Designing a minibinder against the pyocin activator protein PrtN

The target was the pyocin activator protein PrtN from Comamonadaceae, and the sequence used may represent a single domain of it. Its binding site was mostly helical, formed by the N-terminus and a stretch toward the other end of the chain.

Target sequence: MSILTQMVLIEKHGLRVDLEGLAKILDTTPPNLRRRISEQTLQIPTYVDGGKRWADIRDVAEYLDARRAEARQMHAHGARGLEVV

The starting design, a 94-residue minibinder: SRRRAREQLEEAIEEFQEFLEEVEEEIEELEEEAEDEEELEELMEDLELAKEFLELLKKSPGRPAAGYRQARQNLKLMQRYIRQRVREYKEANQ

Predicted complex (target, then binder):
Amino acid sequence: MSILTQMVLIEKHGLRVDLEGLAKILDTTPPNLRRRISEQTLQIPTYVDGGKRWADIRDVAEYLDARRAEARQMHAHGARGLEVV
Amino acid sequence: SRRRAREQLEEAIEEFQEFLEEVEEEIEELEEEAEDEEELEELMEDLELAKEFLELLKKSPGRPAAGYRQARQNLKLMQRYIRQRVREYKEANQ
Repeated sequence: MSILTQMVLIEKHGLRVDLEGLAKILDTTPPNLRRRISEQTLQIPTYVDGGKRWADIRDVAEYLDARRAEARQMHAHGARGLEVV
Repeated sequence: SRRRAREQLEEAIEEFQEFLEEVEEEIEELEEEAEDEEELEELMEDLELAKEFLELLKKSPGRPAAGYRQARQNLKLMQRYIRQRVREYKEANQ
């Protein structure tokens, strides 16, 4: 979708974020993220390096773009239904 | 030099800001004539991301010379991308 999202996030956060950084980006908490990781319901890949859990910022950007695209698709369906006239 | 690289970045920032102002005015005119707002909303969101990138560059403190040069290159790439998006929208809606 957008190389723009990657460029913005890289400029703001660097190439990877720890769980605190990821929680801030997603407007949630580290305990919530740890729960989602444990339950395998977090749609962003994470990995352990140096005793910390990280996410590659490019994967974060892809997730955000996917969520935006999904929301736009749902909005278009509702608008198309009302606008069919 | 580091100072020269910084000055070149500052110049590119001013040019990009003027570019974004022109694109914003163009989008406002396109919005008045738009039949399909979804595509225009995507372009408007790209513009907002570009504005956020610009603000991040303005707030960045000192960098080594290579850092300033990389930021300038990224700014030029973003400007080219926005031009392409506007062109694509206009071609699809004429």

Near the target's N-terminus, M1 and S2 led into a helix that offered the nonpolar side chains of I3, L4, M7 and V8, along with polar T5 and charged E11 and K12. The later helical stretch contributed R68, R72, Q73, H75 and A76. All structures and binding effects described here were predicted by computation, and none was measured in a laboratory.

The starting binder laid its second helix across this site. Its E38, E42 and E45 faced the target's arginines, its D46, L49, E52, F53, L56 and L57 followed the target's N-terminal helix, and its loop residues S60 and R63 met target E11. From the binder's third helix, N74, M78 and Y81 covered target I3, L4 and M7. Each new design was made from the best one so far, called the incumbent, and compared with it.

The first design, E38V/E41L, was predicted to boost binding. In the binder's second helix, E38 had made a backbone hydrogen bond to target R72, whereas the new valine packed against R72 and A76. Position 41 only grazed R72, as glutamate or as leucine. Nonpolar side chains may suit this edge of the site, since alanine and the aliphatic stem of arginine both offer carbon surface to rest on. The substitutions came together, so neither could be credited alone, and both passed into the new incumbent.

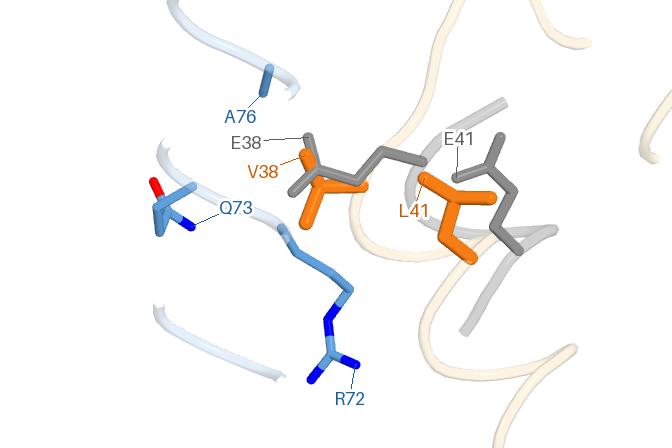
E38V/E41L near target R72, Q73 and A76, with old side chains in gray, new ones in orange and target residues in blue. Dashes in these pictures mark polar contacts in a single prediction; the discussion ignores those that don't recur across predictions.

E45K was predicted to destabilize the complex severely. The binder's E45, on the second helix, had lain against target R68 and formed salt bridges with both R68 and R72. With lysine there, no reliable binding pose emerged. The likely cause was the charge reversal, which removed the attraction and put a positive group beside the arginines. E45 was retained.

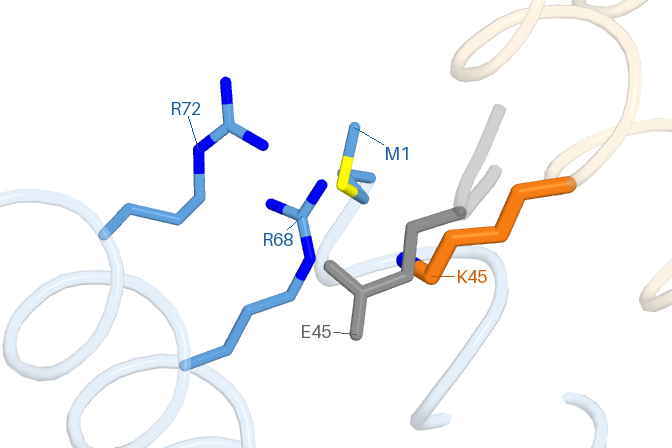
E45K beside target M1, R68 and R72.

With E52W, predicted binding was greatly reduced. Farther along the same helix, the binder's E52 had done double duty, packing against target V8 while its carboxylate paired with target K12. The tryptophan design could not be placed on the target with confidence. An indole cannot make that salt bridge, and its bulk may also have been hard to accommodate. The incumbent stood.

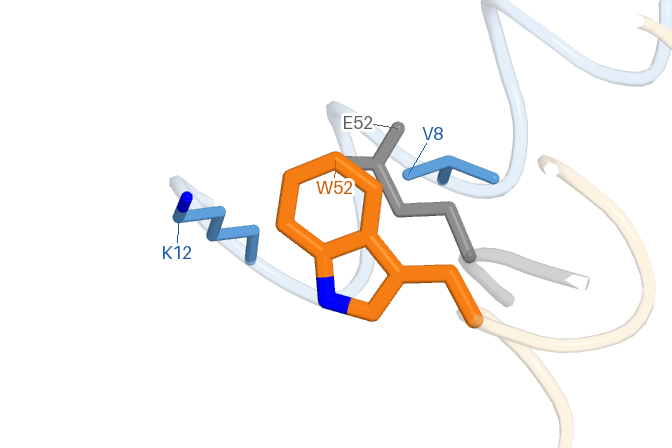
E52W with target V8 and K12.

The next design, F53D, was predicted to diminish binding sharply. The binder's F53 sat in the middle of the interface, its ring against target M7, V8 and E11, and the aspartate variant gave no dependable model of the complex. Aspartate is too short to cover the same surface, and it would bring a negative charge close to nonpolar residues and to the like-charged E11. The substitution was dropped.

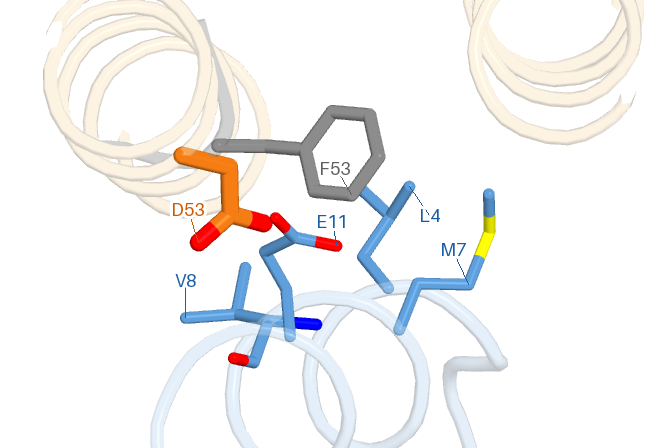
F53D laid onto the earlier design's pose, with target L4, M7, V8 and E11.

At the same position, F53Y was predicted to stabilize the complex. Tyrosine kept the packing against target M7, V8 and E11. Elsewhere, binder L41 settled against target R72, while binder L57 lost its contact with E11. Taken with the aspartate result, this suggested that the position needed an aromatic ring or similar bulk. A hydroxyl might suit the border between nonpolar surface and a charged residue, but no new hydrogen bond appeared, so the contacts did not fully explain the gain. This design became the incumbent.

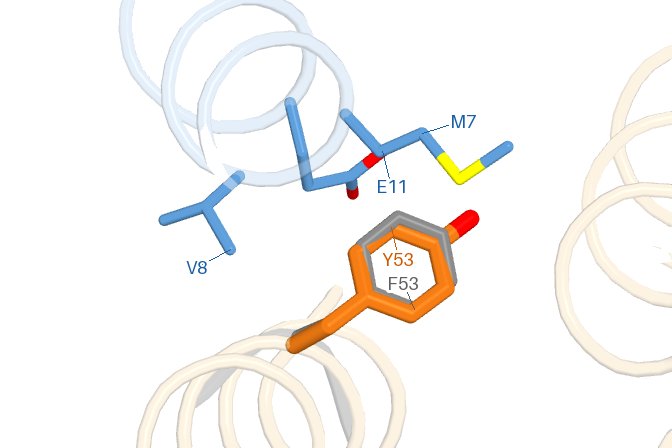
F53Y against target M7, V8 and E11.

Q8E left predicted binding essentially unchanged. This position lay on the binder's first helix and had no steady contact with the target as either glutamine or glutamate. The added charge was probably too far from the site to matter, and it was not kept.

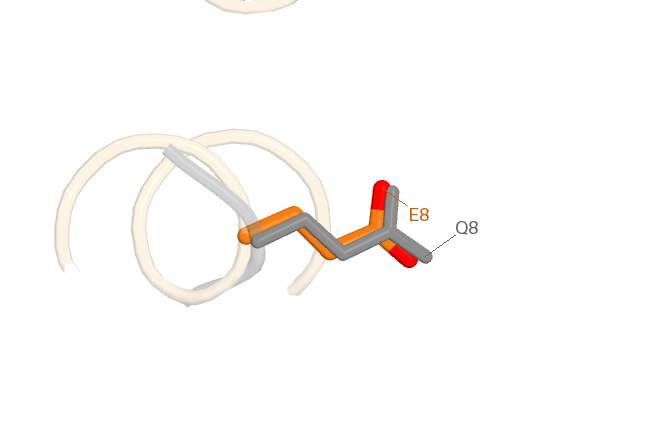
Q8E on the binder, with no target residue close enough to be drawn.

Predicted binding was also about the same with R63K. From the loop after the binder's second helix, R63 had formed a salt bridge with target E11, and lysine formed one too. Either positive side chain appeared able to do the job, and the incumbent kept its arginine.

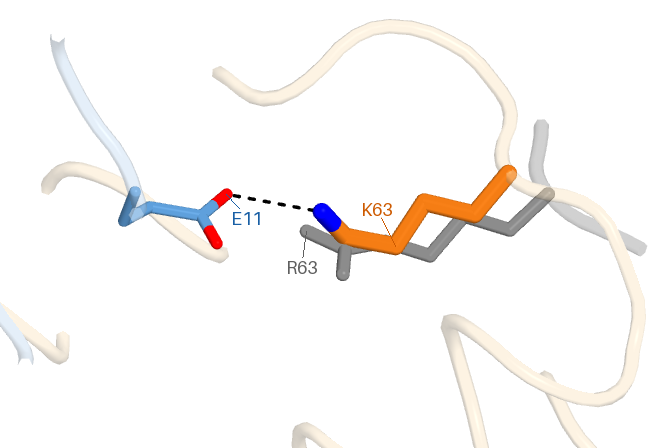
R63K next to target E11.

In the same loop, S60A made little difference to predicted binding. Although binder S60 had hydrogen-bonded to target E11 in the starting design, it only brushed that residue in the incumbent, as did the alanine. The hydroxyl therefore seemed to contribute little in this setting. S60 stayed.

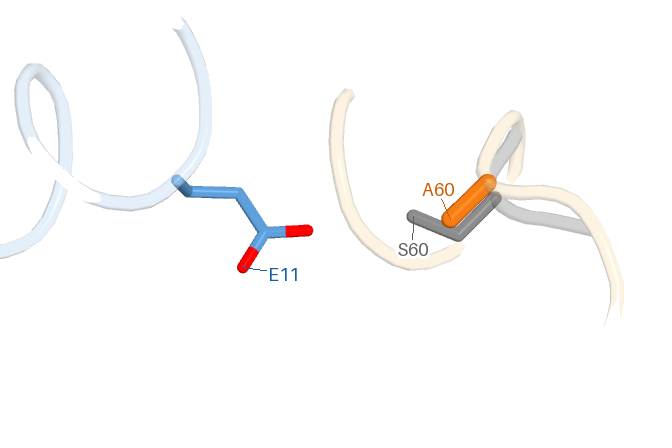
S60A near target E11.

Y81H was predicted neither to boost nor to diminish binding appreciably. On the binder's third helix, Y81 had rested on target I3 and L4, and the smaller histidine ring held on to L4 alone. The contact with I3 was apparently dispensable while a ring still covered L4. The tyrosine was retained.

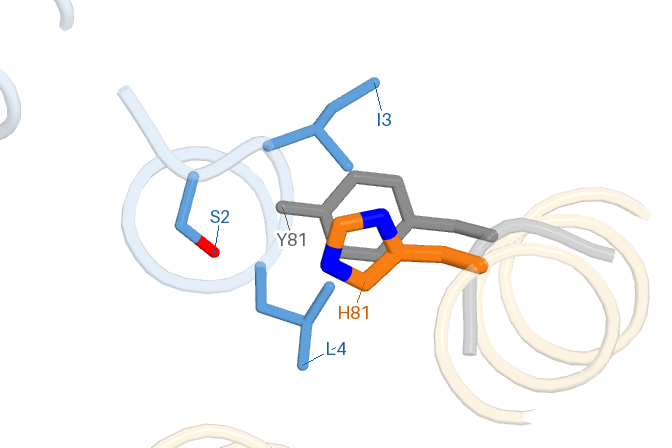
Y81H with target S2, I3 and L4.

The pair V38Q/N74Y was predicted to destabilize the complex strongly. In the incumbent, binder V38 lightly touched target R72, Q73 and A76, while binder N74, on the third helix, packed against target M7. The variant had no trustworthy pose. Tyrosine may have crowded the space beside M7, or glutamine may have suited the edge less well than valine, but this design could not separate the two effects. Neither substitution was carried forward.

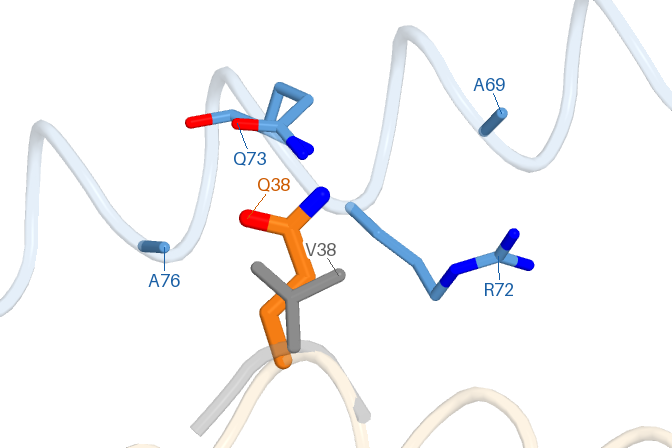
V38Q laid onto the earlier design's pose, with target A69, R72, Q73 and A76.

With E42Q, predicted binding was more or less unchanged. The binder's E42, on the second helix, had both packed against target R72 and formed a salt bridge with it. Glutamine kept the packing without the salt bridge, and neighboring binder L41 lost its contact with R72. This ion pair thus seemed to be worth little overall, perhaps because binder E45 already supplied R72 with a negative partner. The incumbent remained in place.

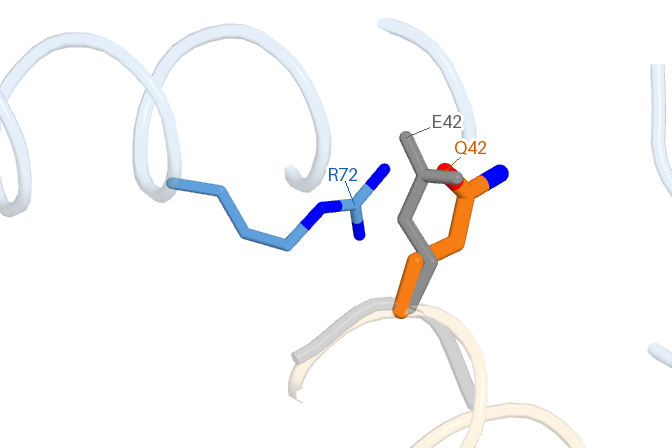
E42Q beside target R72.

D46F was predicted to diminish binding by a wide margin. The binder's D46 had packed against target L4, near the very start of the target chain, and no confident pose was found with phenylalanine in its place. A nearby leucine might seem to invite a hydrophobic partner, but the ring may have been too large for the space, or the polar character of aspartate may have been needed there. D46 was kept.

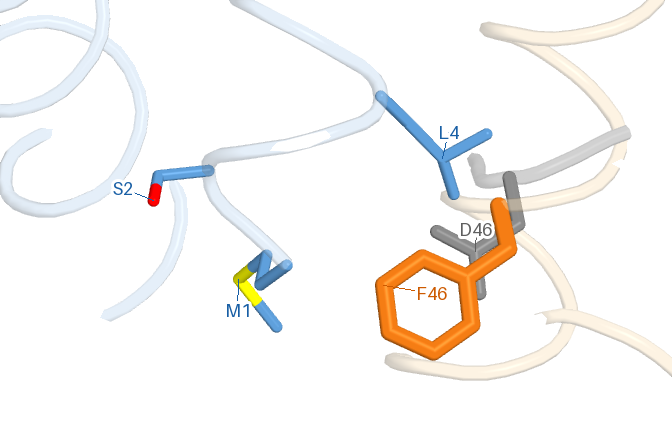
D46F with target M1, S2 and L4.

For L49F/N74G, predicted binding was heavily reduced. Binder L49 had nestled against target L4, T5 and V8, and binder N74 against target M7, but the variant could not be modelled reliably in the site. Phenylalanine may have overfilled a space that fitted leucine, while glycine removed a side chain and tends to weaken helices. Both designs that altered N74 fared badly, yet each carried another substitution, so that position could not be singled out. The pair was discarded.

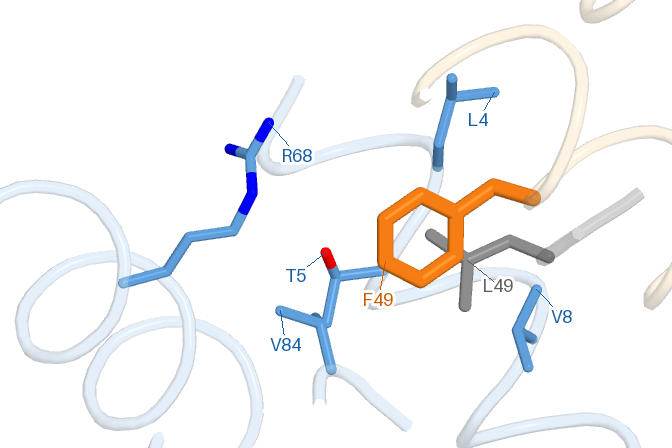
L49F among target L4, T5, V8, R68 and V84.

E42A was predicted to boost binding. Alanine gave up the glutamate's salt bridge but still packed against target R72, and binder V38 gained a firmer contact with target Q73. Since removing the charge with glutamine had made little difference, the benefit more plausibly came from alanine's small size or its strong preference for helices. A shorter side chain may have let this end of the helix sit more snugly. The design became the incumbent.

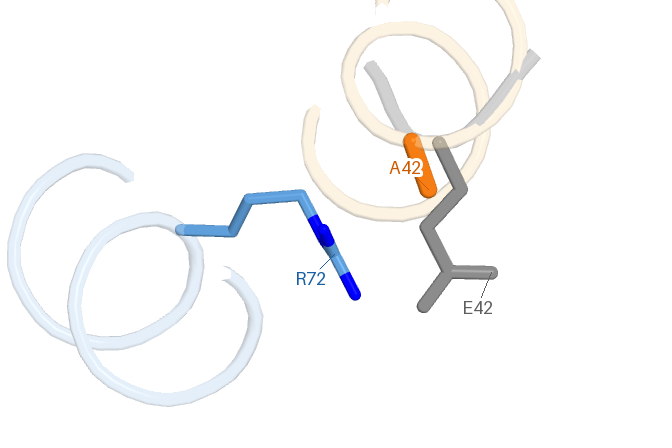
E42A against target R72.

On the binder's third helix, M78A was predicted to stabilize the complex. Methionine had touched target L4 and M7, whereas alanine reached only M7. Contacts shifted along the second helix too: binder L56 gained target V8, binder L49 lost it, and binder E45 no longer packed against target R68. Removing a long side chain may have allowed the helices to settle differently, although these contacts offered no clear reason for the improvement. A78 was carried into the new incumbent.

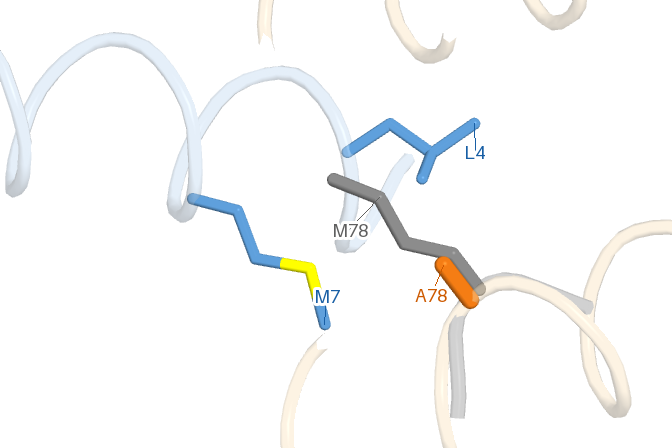
M78A with target L4 and M7.

With E45I, predicted binding was reduced. By then the binder's E45 packed against target R72 and formed a salt bridge with it, and isoleucine preserved only the packing. Along with the larger loss for lysine, this suggested that the negative charge mattered here: removing it was costly, and reversing it was worse still. Isoleucine's branched shape may have added to the cost. The incumbent kept E45.

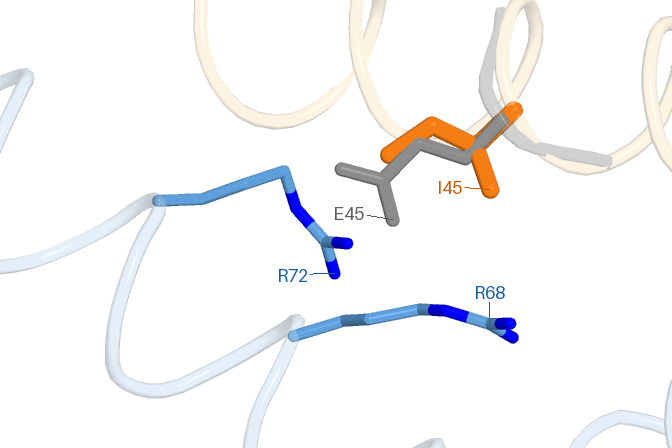
E45I near target R68 and R72.

The best design overall was therefore the incumbent established by M78A, carrying E38V/E41L/E42A/F53Y/M78A. Its predicted binding was greatly improved over the start, and its interface was modelled with confidence. In that model, binder D46 also hydrogen-bonded to target S2, binder S60 hydrogen-bonded to target E11, and binder I82 packed against target L4.

Final sequence: SRRRAREQLEEAIEEFQEFLEEVEEEIEELEEEAEDEVELLALMEDLELAKEYLELLKKSPGRPAAGYRQARQNLKLAQRYIRQRVREYKEANQ

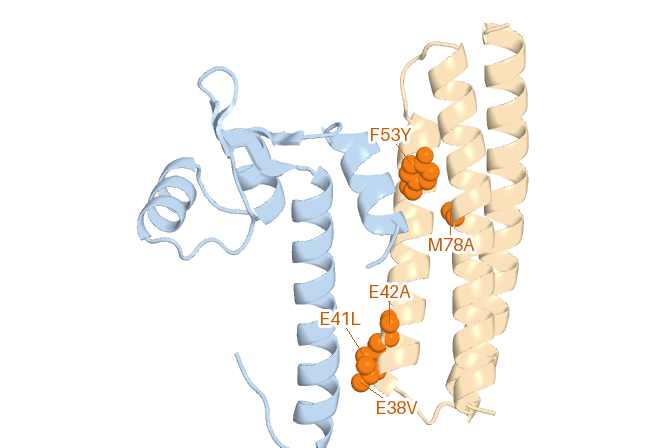
The final complex, with the target in pale blue, the binder in pale orange and the side chains that differ from the start as orange spheres.

Overall, the predictions favored a binder that covered the target's L4, M7 and V8 with well-fitted side chains and met the flanking charges selectively. At the center, binder position 53 called for an aromatic ring, with tyrosine preferred to phenylalanine, supported by leucines at 49 and 56. Glutamate was favored at 45, opposite target R72, and at 52, opposite target K12, as was aspartate at 46, beside target S2 and L4. Arginine or lysine served at 63, facing target E11, and tyrosine or histidine at 81. Small alanines were preferred at 42 and 78, and valine at 38 with leucine at 41 was favored as a pair.

The predictions argued against a positive or nonpolar replacement at binder position 45, an acid at 53, and large aromatic rings at 46 or 52. They also gave reason to leave L49 and N74 alone, though that evidence came only from paired substitutions. Salt bridges had to be judged individually, since the same target arginine appeared to need its partner at binder position 45 while doing well without one at 42.